Engineer: A phenylalanine on one of the target's helices lies against a row of greasy binder side chains. The target is an HTH tetR-type domain-containing protein from Nocardioides, and the binder is a 69-residue minibinder.

Target sequence: MRVRVALPSGRADRVEPKARLTVDRIVDAAMELMKREGYDNVSMRSLARELDTGPASLYAHVANKDELDQYVIDRISGMLEIPDPDPDRWQEQLKELMRGMLQLFREHPGSARAAMGMIPTMEGGLRAAEGMMAIAIAGGVTPQAAAWFCDLSAAYVGAIAYEESIWTARENSTAAGEQPDHAAIDEQLRTFVEGMGDRFPVLVRFATELTAGGGDDRFEFGLDVLISGLAAVSKRYS

Starting binder: MSYQLLLGLIAALVEEVRDDPDADDLWEELIAAVEILNAHDPTSPEGAQALNDIIAIGAEYAERKARRR

The predicted pose of the binder on its target:
Amino acid sequence: MRVRVALPSGRADRVEPKARLTVDRIVDAAMELMKREGYDNVSMRSLARELDTGPASLYAHVANKDELDQYVIDRISGMLEIPDPDPDRWQEQLKELMRGMLQLFREHPGSARAAMGMIPTMEGGLRAAEGMMAIAIAGGVTPQAAAWFCDLSAAYVGAIAYEESIWTARENSTAAGEQPDHAAIDEQLRTFVEGMGDRFPVLVRFATELTAGGGDDRFEFGLDVLISGLAAVSKRYS
Amino acid sequence: MSYQLLLGLIAALVEEVRDDPDADDLWEELIAAVEILNAHDPTSPEGAQALNDIIAIGAEYAERKARRR
């Protein structure tokens, strides 16, 4: 409950009857619109409609869709739970951070596409990078390797999240009233790869392995490779 | 399989079908689907359907080639 100080008459209070349009309110609306209607429906026009405001008022705070996307991704990055560094658990803590970011992308459909190619330059992204470096360094990773690992991990998680959204959309694009199982979908893709003939003999020979990997299997394999590799080679990059 | 690798395989399929005189029917279908894929985000309904169509064409072409040999 807020206690207000009454102002004497004769000096108008400029307090608006409802909350002012701010970047935070714009981002809140964008995230709700994205959650409700999906990434393709978040535009400067639909956002202006969601906020019951004119486009000119919106552009006064956010210059374009690319800038909006930066604010949205920054807000999502800021939701990441960052543990205090534990030197005895640093490899698992790095995996937990990368799993957490993937989960945030999953909970915000369309966000991974918006994040592709961005450099974290805002508060939320900087906090995530600060936490990751602190965990790696506490584990004995050199500062240079830790810094390059931040870049590598962001690229990996972002790409995996985006590719998940493509595969999910493909799986959901089925004949009306039917949901083919994943095995049937994988078989068709495997047949396509097997048909590539003599040009790509290794791909053809191992088409089963190339097209396999559901759920979290590919992501967890990548975590194992990246973090074991970091541990094994970090001293070479001081 | 990565999406980038799939795009590479699709490009290779386009070249192979283009050069195959016995696949003119698949060529027309393939190009139409590729044009839709190029025009849409792959996560959109149109892009996702185009991906499925291209993969199905690729599988059909593979089966056709296997029957020739």

How do they meet?

Analyst: Every structure here, and every gain, loss or tie, is a computational estimate rather than a measurement. That phenylalanine is the target's F192, contacted by L6, L9, I10 and L13 of binder helix 1. Binder helix 3 lies along target residues including R170, Q188 and T191, while the loop before it reaches the target's R113 and I166.

Engineer: What does D24P/N38D/D41E/E63R do to the binder?

Analyst: It gives a better predicted binder and becomes the best design so far. In the loop, E41 keeps the salt bridge that D41 made with the target's R113, though with less side-chain packing. Positions 24 and 38 in helix 2 have no lasting target contact, and position 63 only grazes the target's T191 before and after. These contacts don't explain the gain.

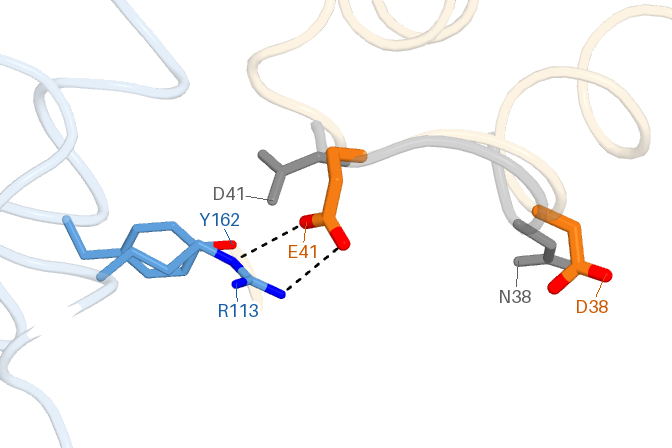
Binder mutations D41E and N38D near target R113 and Y162, with old side chains gray, new ones orange and target residues blue. Here and below, any dashes link polar atoms that lie close in one sampled model; the discussion ignores those that don't recur across predictions.

Engineer: Building on that, what about E16N/A62G?

Analyst: Predicted binding is about the same, so neither mutation is kept. In helix 1, N16 gains a hydrogen bond to the target's R199, where E16 had no steady partner. In helix 3, glycine gives up alanine's packing against the target's T191, and binder K65 loses its hydrogen bond to the target's G195 backbone. Gains and losses may cancel.

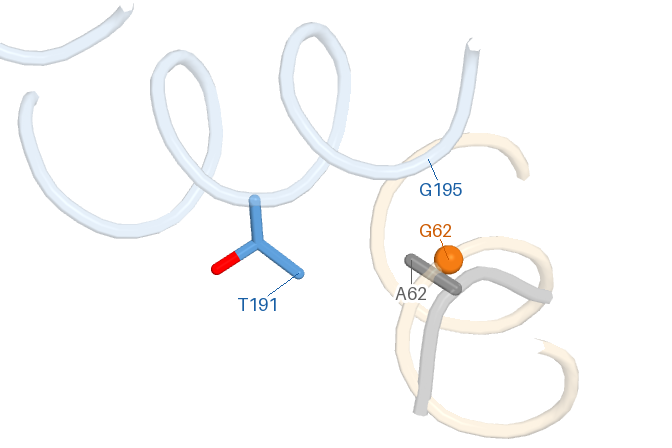
Binder mutation A62G beside target T191 and G195.

Engineer: And E16Q/R63K?

Analyst: This is a far poorer predicted binder, with no reliable placement on the target. Binder E16 had no steady contact and R63 only brushed the target's T191, so the old contacts don't account for such a drop.

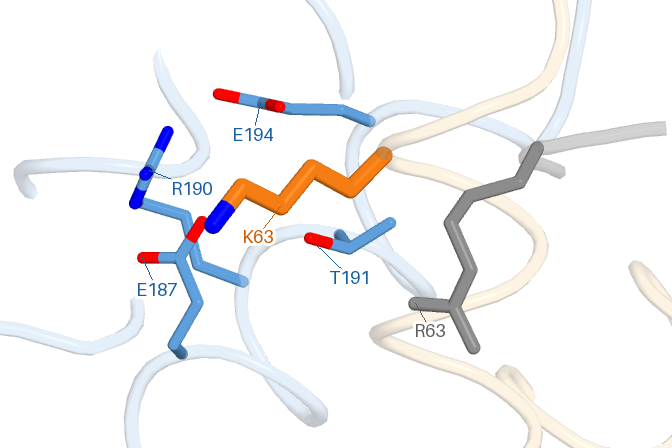
Binder mutation R63K, laid onto the earlier pose, near target E187, R190, T191 and E194.

Engineer: How does I10T/E16N fare?

Analyst: Predicted binding is essentially unchanged, and the best design so far stays. Binder N16 again hydrogen-bonds to the target's R199. The smaller, more polar T10 only skims the target's F192, where isoleucine packed, and binder I55 loses that ring too. Close packing from position 10 seems dispensable.

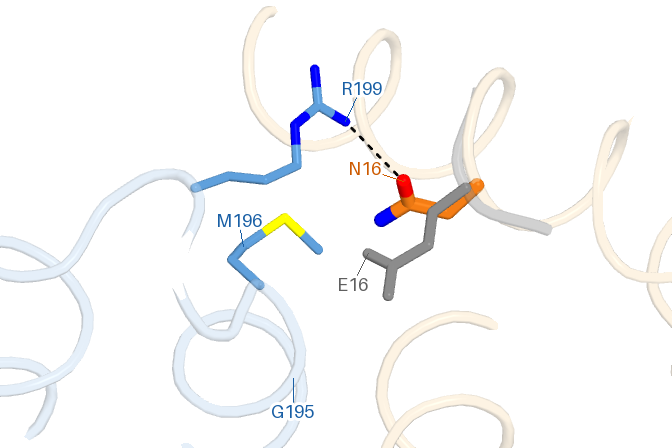
Binder mutation E16N with target G195, M196 and R199.

Engineer: What happens with Y3R/L9E/E15D/G58R?

Analyst: Predicted binding is far weaker, and the binder's position becomes uncertain. Its Y3 rested against the target's E163 and I166, L9 against F192 and M196, and E15 paired with R199. Binder G58 lay just beside F192. Charges at 9 and 58 plausibly suit that greasy patch badly, but no single mutation can be blamed.

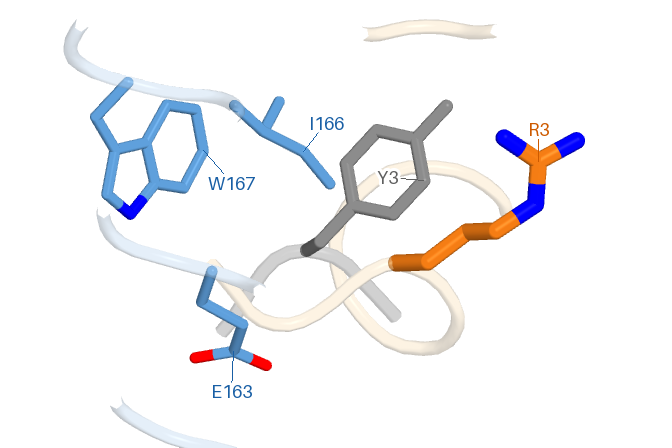
Binder mutation Y3R, laid onto the earlier pose, near target E163, I166 and W167.

Engineer: What about A12S/E16V/N52Q/I55M?

Analyst: The variant is a poorer predicted binder. In helix 1, S12 keeps contact with the target's F200 and adds a hydrogen bond to R199, which V16 hardly reaches. In helix 3, Q52 bonds to the target's R170 and Q188 but lacks asparagine's bond to the R170 backbone. M55 keeps the target's R170 and L189 while losing Q188 and F192, and binder K65 loses its bond to G195. The new hydrogen bonds apparently don't repay those losses.

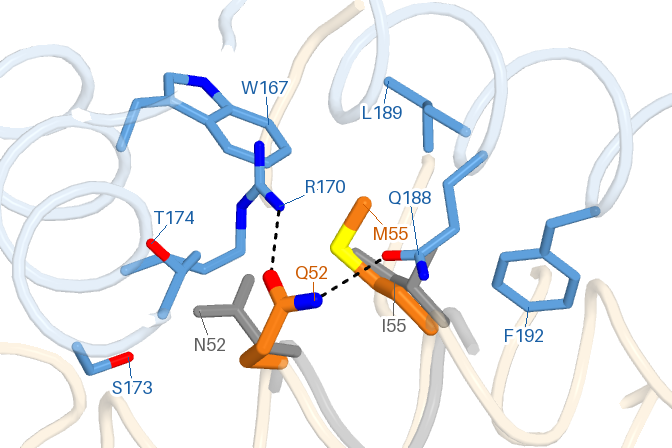
Binder mutations I55M and N52Q among target W167, R170, S173, T174, Q188, L189 and F192.

Engineer: And L6A/E15D/I55S/A59L?

Analyst: Predicted binding is much weaker, with no dependable bound structure. Binder L6 lay against the target's W167 and F192, and I55 against R170, Q188, L189 and F192, so shrinking both probably hollows out the interface. Leucine at 59 may also crowd the target's Q188 and T191, and the shorter D15 may struggle to reach R199.

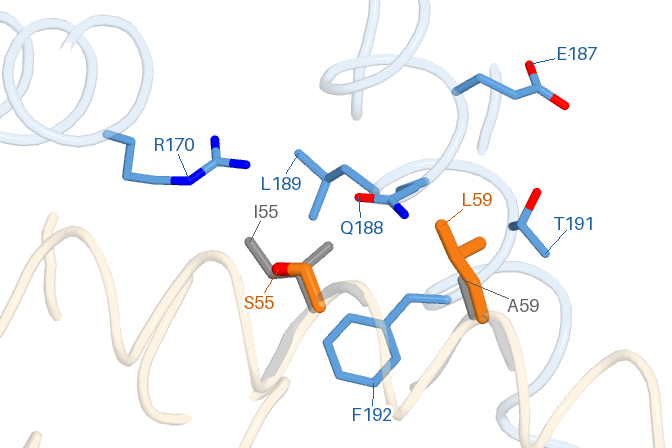
Binder mutations I55S and A59L, laid onto the earlier pose, near target R170, E187, Q188, L189, T191 and F192.

Engineer: Where does L5Q/L9V/E41Q/A62K land?

Analyst: It is a much poorer predicted binder, and no trustworthy complex emerges. Binder L5 covered the target's L210, and L9 its F192 and M196; glutamine is more polar and valine shorter. Q41 cannot form the salt bridge with the target's R113, and K62 puts a long, charged side chain where alanine met T191. Any of these could contribute.

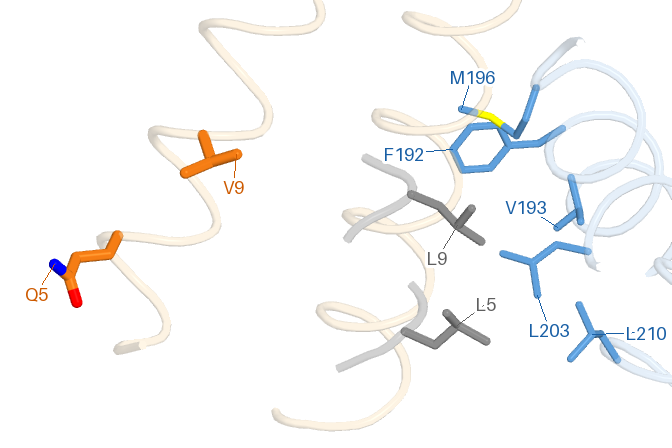
Binder mutations L9V and L5Q, laid onto the earlier pose, near target F192, V193, M196, L203 and L210.

Engineer: What does I10T/A62G give?

Analyst: Predicted binding is stronger, making this the best design so far. Both new side chains are smaller, and they only brush the target, T10 at F192 and G62 at T191 and G195. Elsewhere, binder L13 gains the target's M196, I55 trades R170 and F192 for W167, and M1 gains T211 while losing its backbone bond to L210. Less bulk may let the helices settle differently. Each mutation made no clear difference alongside E16N, so the benefit may need both.

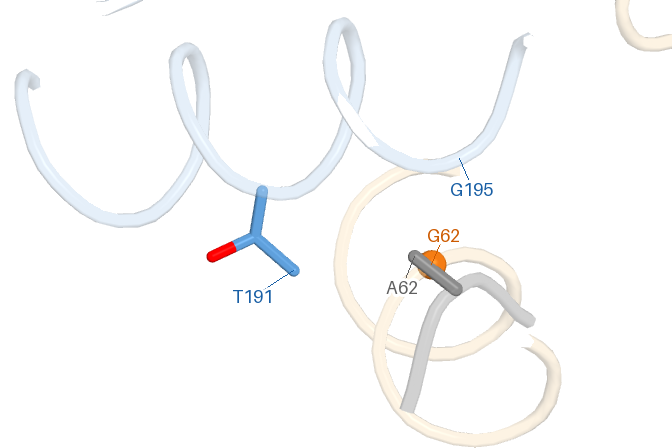
Binder mutation A62G next to target T191 and G195.

Engineer: With those carried forward, what about L6P/Q49F?

Analyst: Predicted binding is far weaker, and the binder finds no convincing position. Proline removes L6's bulk from the target's W167 and F192 and probably distorts helix 1, since it lacks a backbone NH. Binder Q49 made only slight contact with the target's S173, and phenylalanine's effect there can't be separated out.

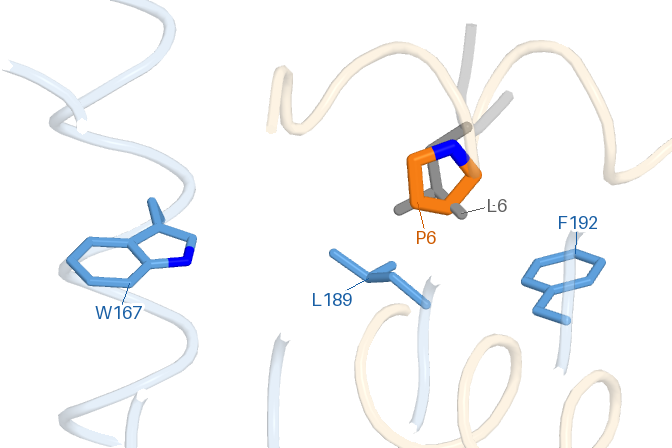
Binder mutation L6P beside target W167, L189 and F192.

Engineer: And L6N/A48F/L51K/G58S?

Analyst: This is a far poorer predicted binder, whose docking is unresolved. Polar asparagine replaces the leucine facing the target's W167 and F192. In helix 3, bulky phenylalanine replaces the alanine against the target's A169, and lysine replaces the leucine against R170, possibly bringing repulsion. S58 adds a hydroxyl near the target's T191 and F192. Every change at position 6 has accompanied a large drop, though always with other mutations.

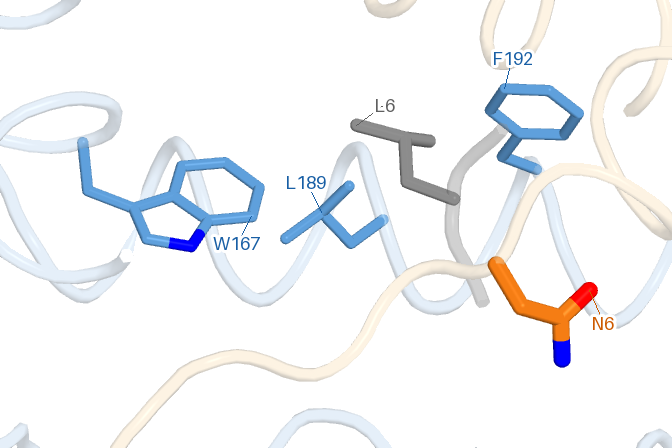
Binder mutation L6N, laid onto the earlier pose, near target W167, L189 and F192.

Engineer: How about T10V/L13M?

Analyst: Predicted binding is weaker. V10 restores packing against the target's F192, but M13 keeps only F192 where leucine also reached M196. Binder I55 shifts from the target's W167 and I185 toward R170, and A59 loses Q188. This partly undoes the rearrangement seen with I10T/A62G, which may outweigh the added contact.

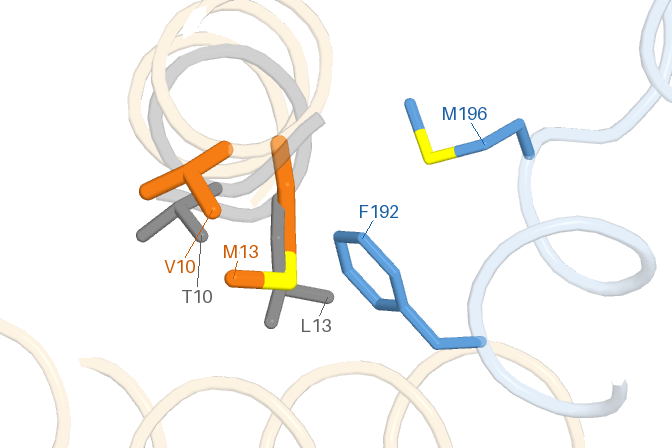
Binder mutations L13M and T10V with target F192 and M196.

Engineer: What comes of T10L/E41Q?

Analyst: It makes a much poorer predicted binder. L10 hardly meets the target's F192 despite its size, and neutral Q41 loses the salt bridge to R113, only grazing that residue and D40. Binder I55 and A59 lose the same contacts as in the previous variant. Both the missing charge pair and that shift probably cost something.

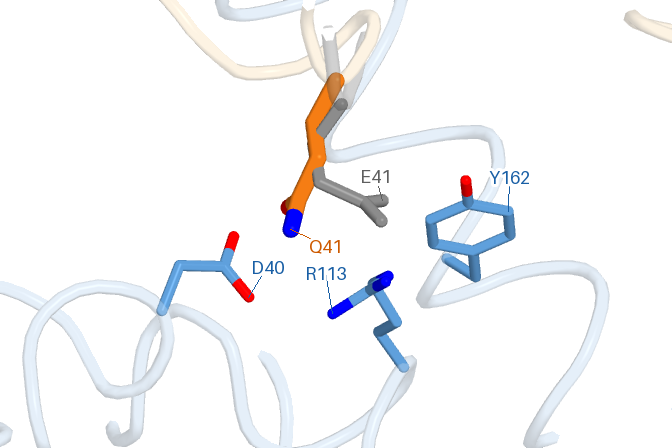
Binder mutation E41Q near target D40, R113 and Y162.

Engineer: And L13Q/I55L?

Analyst: Predicted binding is far weaker, with no arrangement that can be trusted. Glutamine puts a polar amide where binder L13 met the target's F192 and M196. Leucine remains greasy but branches differently from I55, which fitted among the target's W167, I185, Q188 and L189. Either polarity or shape could be responsible.

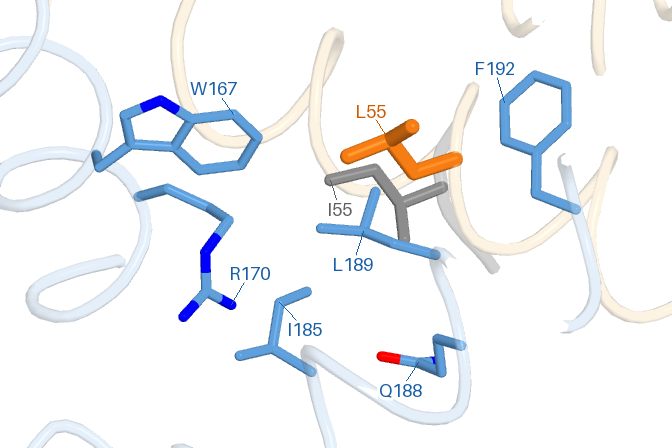
Binder mutation I55L, laid onto the earlier pose, among target W167, R170, I185, Q188, L189 and F192.

Engineer: What about Y3F/A59S?

Analyst: The variant is an equally good predicted binder, or nearly so, and is not kept. F3 retains tyrosine's packing against the target's E163 and I166, along with the backbone hydrogen bond to E163, so the hydroxyl appears unnecessary. S59, still small, sits against the target's Q188 as alanine did.

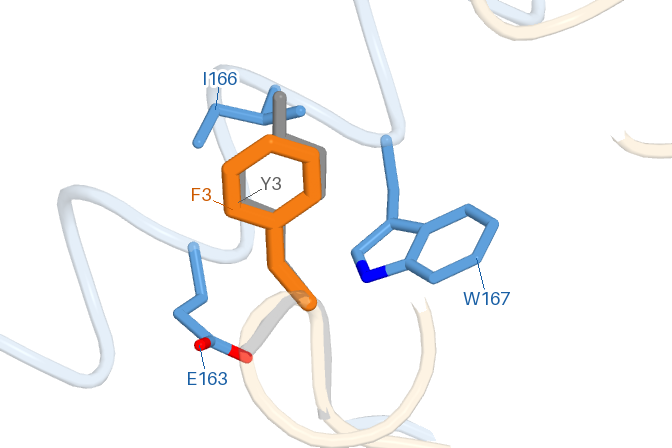
Binder mutation Y3F with target E163, I166 and W167.

Engineer: What does S2E/E41K do?

Analyst: Predicted binding is weaker. Binder S2 lightly touched the target's E163 and R218, and E2 now sets a negative charge near E163. K41 still lies against the target's R113, but like charges replace the salt bridge. Both repulsions are plausible costs. The drop is smaller than with T10L/E41Q, suggesting that the lost bridge wasn't that variant's only problem.

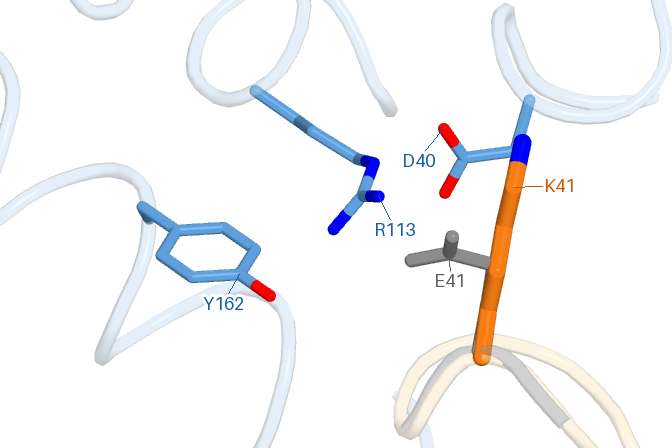
Binder mutation E41K near target D40, R113 and Y162.

Engineer: And E16N/K65I?

Analyst: This is a better predicted binder and takes over as the best design so far. Binder E16, which by now forms a salt bridge with the target's R199, gives way to a hydrogen-bonding asparagine. Position 65 only skirts the target's G195 with either side chain. The contacts don't explain the gain, and E16N brought no net benefit in earlier pairings.

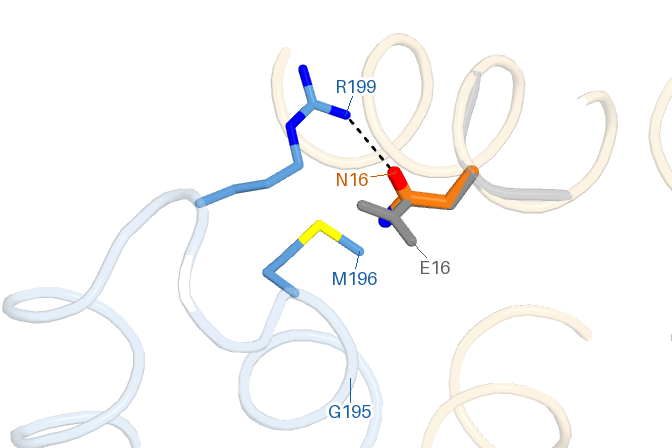
Binder mutation E16N beside target G195, M196 and R199.

Engineer: From there, what about Q4E/A12D/I55E/G62L?

Analyst: Predicted binding is much weaker, and the binder can't be reliably positioned. E55 puts a charge where isoleucine met the target's W167, I185 and L189, and D12 puts another against F200. E4 may repel the target's E163, which glutamine grazed, while L62 adds bulk beside T191 and G195. Their separate costs are unknown.

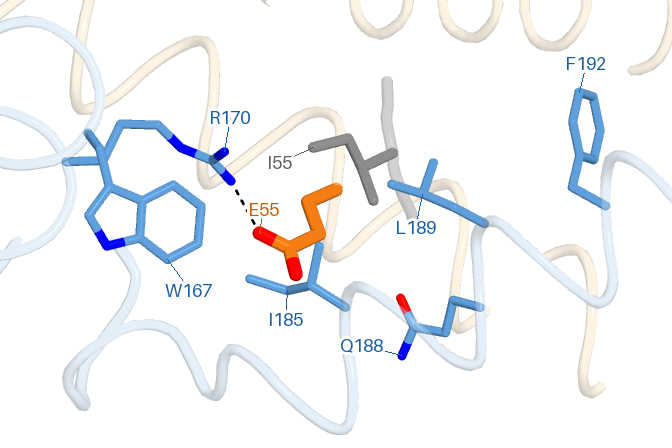
Binder mutation I55E, laid onto the earlier pose, among target W167, R170, I185, Q188, L189 and F192.

Engineer: Which design comes out best overall?

Analyst: The one carrying I10T/E16N/D24P/N38D/D41E/A62G/E63R/K65I. It is a far better predicted binder than the start, with a confidently modelled interface.

Final binder: MSYQLLLGLTAALVENVRDDPDAPDLWEELIAAVEILDAHEPTSPEGAQALNDIIAIGAEYGRRIARRR

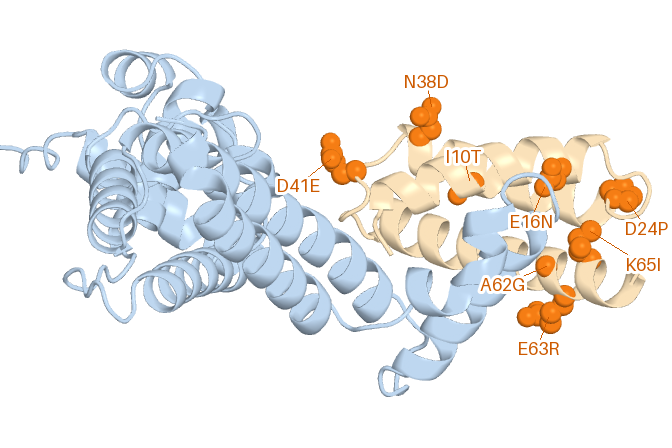
The final complex, with the target pale blue, the binder pale orange and side chains that differ from the start as orange spheres.

Engineer: So what does this target want from a binder?

Analyst: The predictions favor a hydrophobic core: binder leucines at 6, 9 and 13 against the target's W167, F192 and M196, L5 against L210, and isoleucine at 55 among W167, I185 and L189. Binder position 3 suits an aromatic ring over the target's I166. Nearby, they favor small side chains, with threonine at 10 together with glycine at 62, alanine at 12, and alanine or serine at 59.

Around that core, they favor an acid at binder position 41 for the target's R113, E15 and N16 for its R199, and N52 for its R170. They disfavor charged or polar replacements for the core leucines and isoleucine, proline in helix 1, bulk at 59 or 62, and like charges facing the target's R113 or E163. Because the mutations always come in groups, each single-position preference remains an inference.